User: The target is a cupin from Alphaproteobacteria.

Target sequence: MIVEELIKSLELSQHPEGGWFKETYTSQITTSGRSIISMIYYLLKKDEVSRWHRVTDADELWLWHLGHPLMLSYSDNKSIKKDIKLGSNIAQGEKLQAVIPKSIWQSAQSTGDWSLVSCIVAPAFSFNGFEMANIGWEPKI

Starting minibinder: GKGKGAMSEEDNKKFNRMMKEAWEEFMLLQREVRENDADDEEDRELRREYEEAKKRMYEVREKMLEAAAEAASEEERERRRQ

The predicted pose of the binder on its target:
């Protein structure tokens, strides 16, 4: 599968944090005026990185779909970061899904030519809660 | 921790704010396009606005990447002087 054809077919746009995305769903169900859930497709190519960022007011779920395994890193910026390898090889410890709780820093990159996931944010993504780290920043130990 | 391509903290904050604003505009229009299935003048205007917002978001991203690359080059030159 050629990644550029996948990007075109899924109508993905470049994401500010890195990689490619399209928001595919925002629920009409609300609590206190905020949608209960939103979802995007998210794709990372070989040399792309999802910059360190956090969602301060919602949890984020990562669901692996296709391509190479994706390395998802997370940190509370108080201890050494942790890694989750998302992929299909369950026998080798790869996970199909992961949850990053609110306010936890996260970063991601593909372990090969590309990785395709869905990212779900609950309650629905809000720009007020989004914090992208400076370029080159990494969590402190 | 300081990393590769270390722009000043001020420049990083400026670009992150610009990107967040451009991204928000693009996302709102993306949702409107997804929810609108009419083929009339209002829909064509909406799609033009969507494409212009996407272009602005990409332009901000490219400027940020250029600034980061420039900062990395200046840091390397300074390091070699030592």
């Amino acid at each position: 599968m050629i990644v550029e054809e996948l990007i075109k077919s899924l109508e993905l746009s470049q994401h500010p944090e890195g990689g490619w995305f399209k928001e595919t769903y925002t629920s009409q169900i609300t609590t206190s005026g905020r949608s209960i859930i939103s979802m995007i497709y998210y794709l990372l190519k070989k040399d792309e990185v999802s910059r360190w960022h956090r969602v301060t007011d919602a949890d984020e779920l990562w669901l692996w779909h296709l391509g190479h395994p994706l390395m998802l890193s997370y940190s509370d910026n108080k201890s050494i970061k942790k890694d989750i390898k998302l992929g299909s090889n369950i026998a080798q410890g790869e996970k199909l899904q992961a949850v990053i709780p609110k306010s936890i820093w996260q970063s991601a990159q593909s372990t090969g030519d590309w990785s395709l996931v869905s990212c779900i944010v609950a309650p629905a993504f809000s720009f007020n809660g989004f914090e992208m780290a400076n370029i080159g920043w990494e969590p402190k130990i | 921790g300081k990393g590769k391509g270390a722009m000043s903290e001020e420049d990083n904050k400026k670009f992150n704010r610009m990107m967040k604003e451009a991204w928000e505009e693009f996302m709102l229009l993306q949702r409107e396009v997804r929810e609108n299935d009419a083929d009339d003048e209002e829909d064509r205007e909406l799609r033009r606005e969507y494409e212009e917002a996407k272009k602005r978001m990409y332009e901000v991203r490219e400027k940020m990447l250029e600034a980061a690359a420039e900062a990395a080059s200046e840091e390397e030159r300074e390091r070699r002087r030592q």

All binding effects are estimated from computed structures, and none has been tested experimentally.

What does K to S at binder position 4 do?

Reply: It is predicted to be harmless, though no gain, so the starting design remains the incumbent. In the binder's N-terminal loop, K4 only grazes target I135 and G136, leaving little to lose when serine makes no lasting contact.

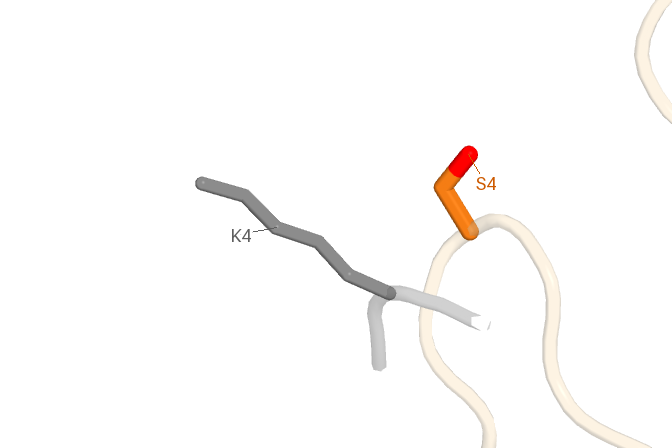
K to S at position 4, with the old side chain gray and the new orange; target residues, blue in close-ups, are too distant to appear here. Here and below, any dashes link polar atoms that lie close in one sampled model; only those that persist from model to model count as bonds in the text.

User: And K to R at position 20?

Reply: Predicted binding is about the same, and the incumbent stays. In helix 1, lysine rests against target F127 and hydrogen-bonds to its backbone. Arginine loses the bond but touches both F127 and N128, perhaps an even trade.

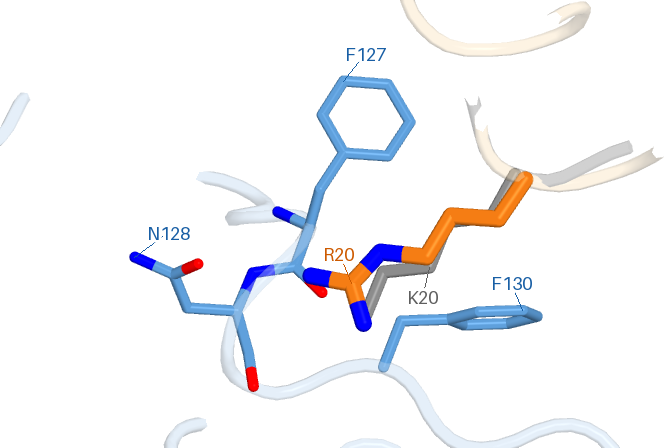
K to R at position 20, with target F127, N128 and F130.

User: What about K to S at position 2 with M to N at 27?

Reply: This mutant is predicted to bind more weakly and has no reliable placement on the target. Binder K2 only brushes target G136, whereas M27 nestles against F21, E23 and F127. A short polar asparagine probably suits those aromatic rings poorly, though neither mutation is tried alone.

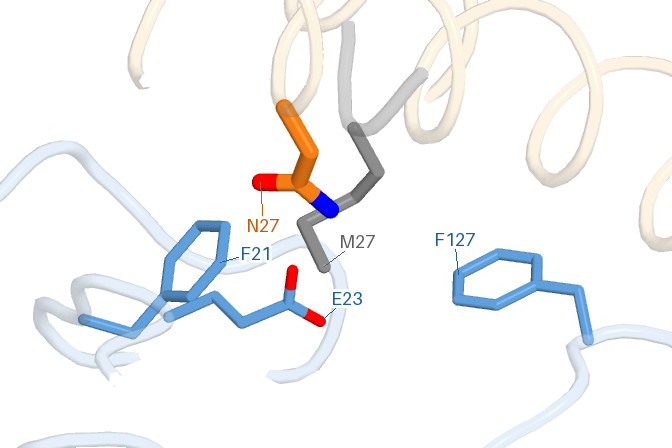
M to N at position 27, with target F21, E23 and F127.

User: G to A at position 1, E to R at 24, R to F at 34 and M to L at 57?

Reply: Together they are predicted to be harmful. Binder R34 touches target T24 and holds E23 through a salt bridge and a backbone hydrogen bond. Phenylalanine merely leans on target K22, and binder Q30 also loses its bond to E23. The other mutated positions change little at the interface, so these polar losses are the likeliest cause.

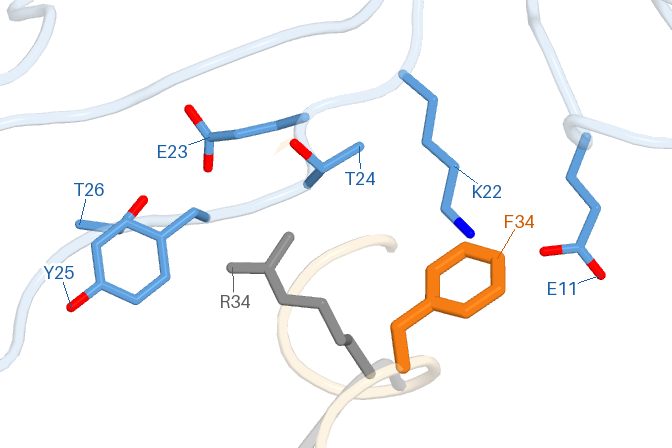
R to F at position 34, with target K22, E23 and T24.

User: R to D at position 31?

Reply: The mutant is predicted to bind far more weakly. Binder R31, in helix 1, forms a salt bridge with target E23. Aspartate would bring a like charge toward that glutamate, which may explain why no dependable complex emerges.

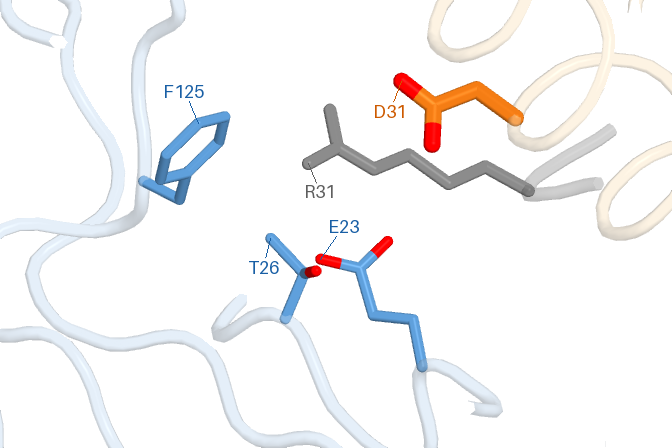
R to D at position 31, with target E23, T26 and F125.

User: How does K to V at position 54 fare?

Reply: It is predicted to be harmful. In helix 2, lysine's faint contact with target S13 disappears, while binder Y50 gains a hydrogen bond to that serine. These contacts do not explain the decline.

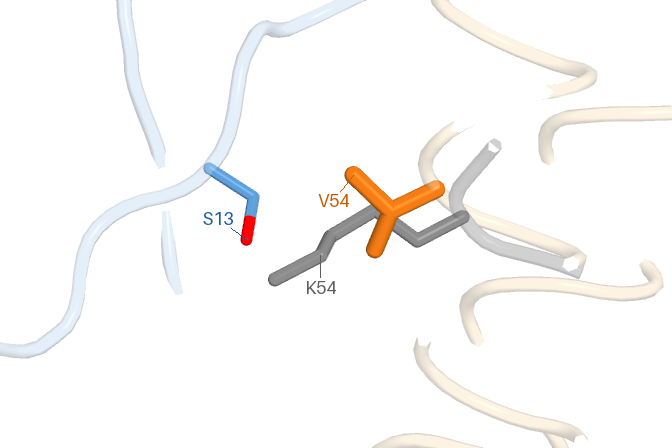
K to V at position 54, with target S13.

User: G to D at position 3, E to Q at 9, R to M at 31 and E to L at 35?

Reply: The set is predicted to be very harmful, leaving the binder's placement uncertain. Binder G3, E9 and E35 have little or no target contact. Methionine cannot replace R31's salt bridge to target E23, a plausible cause that this mutant does not isolate.

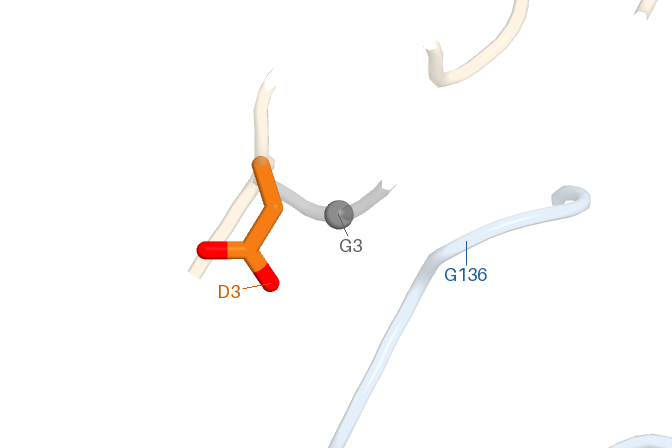
G to D at position 3, overlaid on the incumbent's pose, with target G136.

User: Y to S at position 58?

Reply: This is predicted to be harmless, without displacing the incumbent. The helix 2 tyrosine lies against target Q14 and hydrogen-bonds to its backbone. Serine hardly reaches Q14, suggesting those contacts are dispensable.

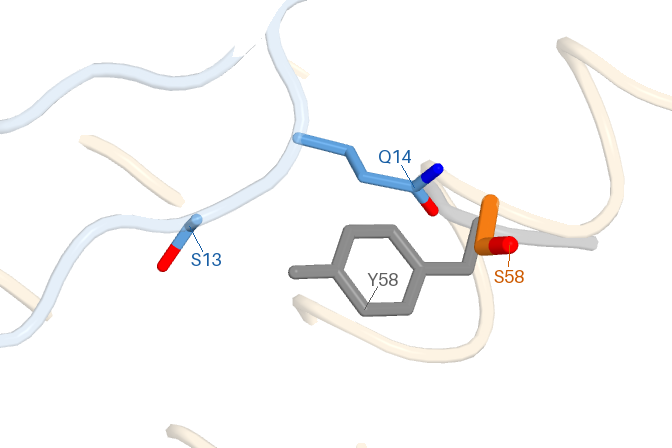
Y to S at position 58, with target S13 and Q14.

User: G to F at position 3, K to E at 20, M to R at 57 and R to K at 61?

Reply: Much weaker binding is predicted, with no trustworthy bound arrangement. Of the original residues, only binder K20 makes substantial contact, at target F127. Glutamate reverses its charge and cannot donate a side-chain hydrogen bond to the backbone there, but the other mutations may share responsibility.

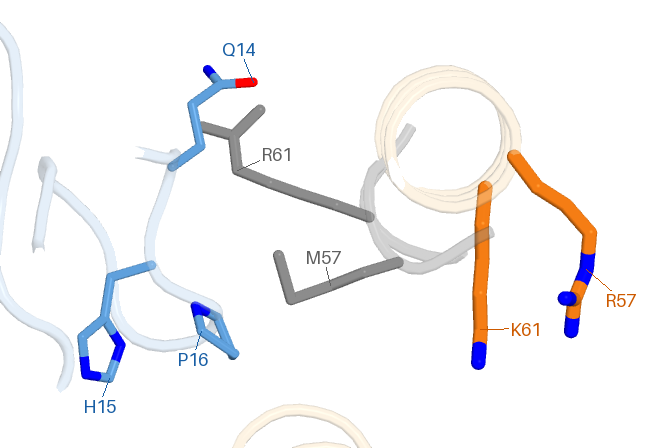
M to R at position 57 and R to K at 61, overlaid on the incumbent's pose, with target Q14, H15 and P16.

User: What happens with W to R at position 23?

Reply: It is predicted to be severely harmful. The helix 1 tryptophan sits among target H15, P16, F125, F127 and F130. A flexible, charged arginine probably cannot replace a broad ring in this largely nonpolar pocket, and the mutant finds no convincing fit.

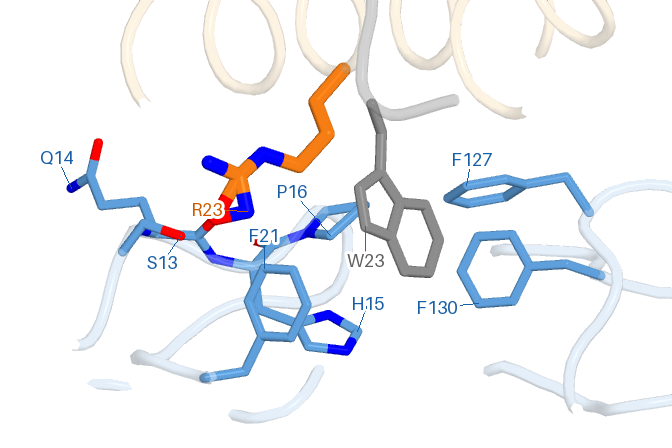
W to R at position 23, with target H15, P16, F21, F127 and F130.

User: R to V at position 31?

Reply: This mutant is predicted to bind much more weakly, and its placement is unresolved. Valine removes the salt bridge to target E23 without adding a negative charge, so losing arginine appears costly even without repulsion.

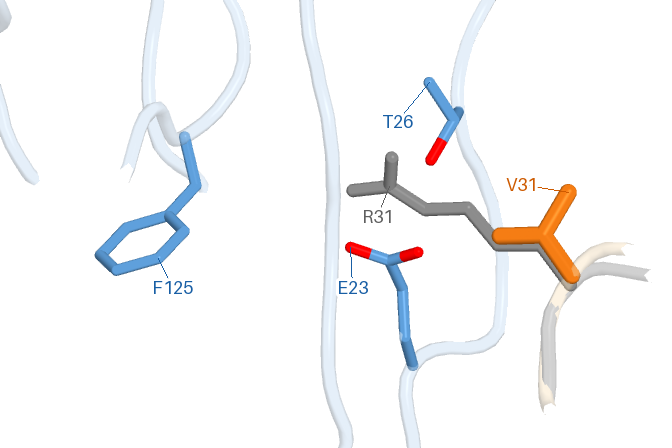
R to V at position 31, with target E23, T26 and F125.

User: E to Q at position 24?

Reply: The mutation is predicted to be helpful, and this mutant becomes the incumbent. Both side chains rest on target F127 from helix 1, so the contacts show no clear cause. A neutral amide may be easier to accommodate beside that ring than a charge.

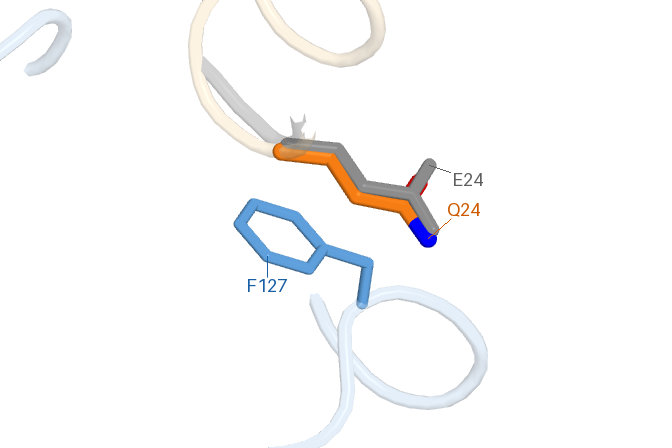
E to Q at position 24, with target F127.

User: M to L at position 7 with M to Y at 64?

Reply: Tighter binding is predicted, so both join Q24 in the incumbent. Loop position 7 loses a glancing contact with target I135, while Y64 in helix 2 keeps methionine's packing on I135 and adds a hydrogen bond to its backbone. That may contribute, although the mutations are not separated and binder N16 loses its bond to the target M132 backbone.

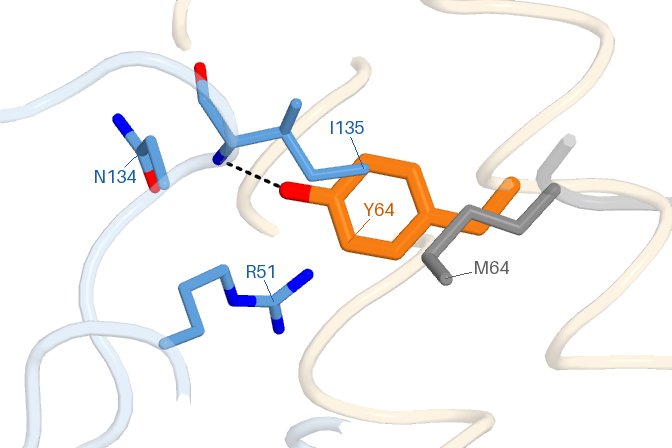
M to Y at position 64, with target R51, N134 and I135.

User: N to Q at position 16, M to L at 19, Q to E at 30 and K to R at 54?

Reply: This mutant is predicted to bind more tightly, and all four mutations carry forward. Binder N16 hydrogen-bonds to target R51 and N134; the longer glutamine bonds to N134 and the A133 backbone and lies against M132. Binder L19 retains the contact with target P16 and adds M132. Binder E30 preserves the contacts with target K22 and E23, while R54 turns a light touch on target S13 into a hydrogen bond.

Elsewhere, binder Y64 loses its backbone bond, and binder R61 settles on target P16, near the like charge of target R51. Better coverage of M132 may help, but no single mutation can take the credit.

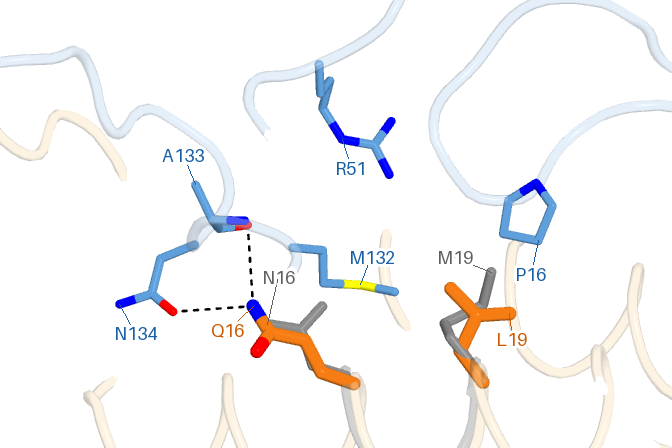
N to Q at position 16 and M to L at 19, with target P16, R51, M132, A133 and N134.

User: Y to L at position 64?

Reply: It is predicted to be harmful, so tyrosine stays. Leucine still meets target I135, but binder E9 loses a hydrogen bond to target N134, and binder L19 comes away from target M132. The larger ring may support these neighboring contacts.

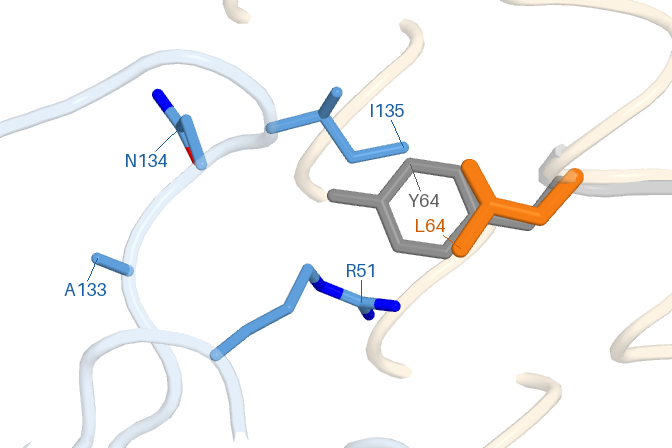
Y to L at position 64, with target R51, A133, N134 and I135.

User: K to Y at position 4 with G to A at 5?

Reply: The pair is predicted to be harmless but brings no advantage, and the incumbent stands. Marginal contacts with target I135 and G136 vanish, suggesting this stretch of binder loop contributes little.

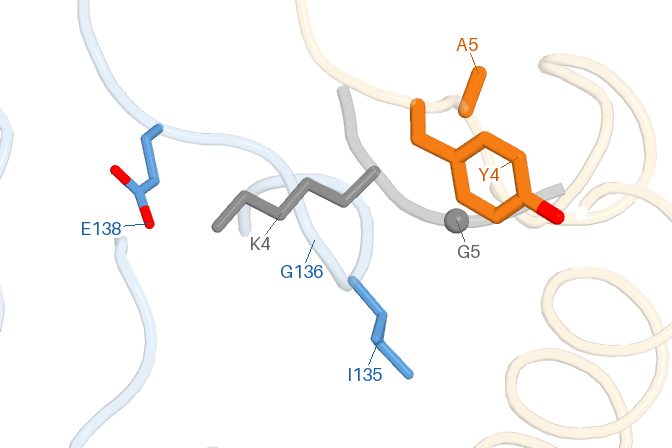
K to Y at position 4 and G to A at 5, with target I135, G136 and E138.

User: Which design is best overall?

Reply: The incumbent, carrying L7, Q16, L19, Q24, E30, R54 and Y64, is predicted to bind far more tightly than the start.

Final sequence: GKGKGALSEEDNKKFQRMLKEAWQEFMLLEREVRENDADDEEDRELRREYEEARKRMYEVREKYLEAAAEAASEEERERRRQ

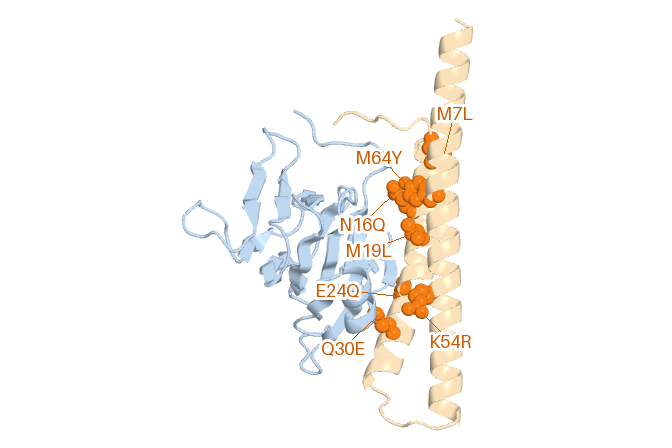
The final complex, with the target pale blue, the binder pale orange and side chains that differ from the start as orange spheres.

User: What does this target want from a binder?

Reply: The predictions favor a helix with a nonpolar center: a large aromatic, W23, against target P16, F125, F127 and F130, and probably a hydrophobic M27 against F21 and F127. Neutral glutamine is preferred to glutamate at binder position 24. Target E23 calls for arginine at binder position 31, and probably at 34.

Around that core, tyrosine is favored over leucine at binder position 64, beside target I135, and binder Q16, L19, E30 and R54 are favored as a group. Binder positions 4 and 5 appear tolerant, as does 58 to serine. The predictions argue against replacing R31, putting arginine at 23 or valine at 54 and, less certainly, a short polar residue at 27 or an acid at 20.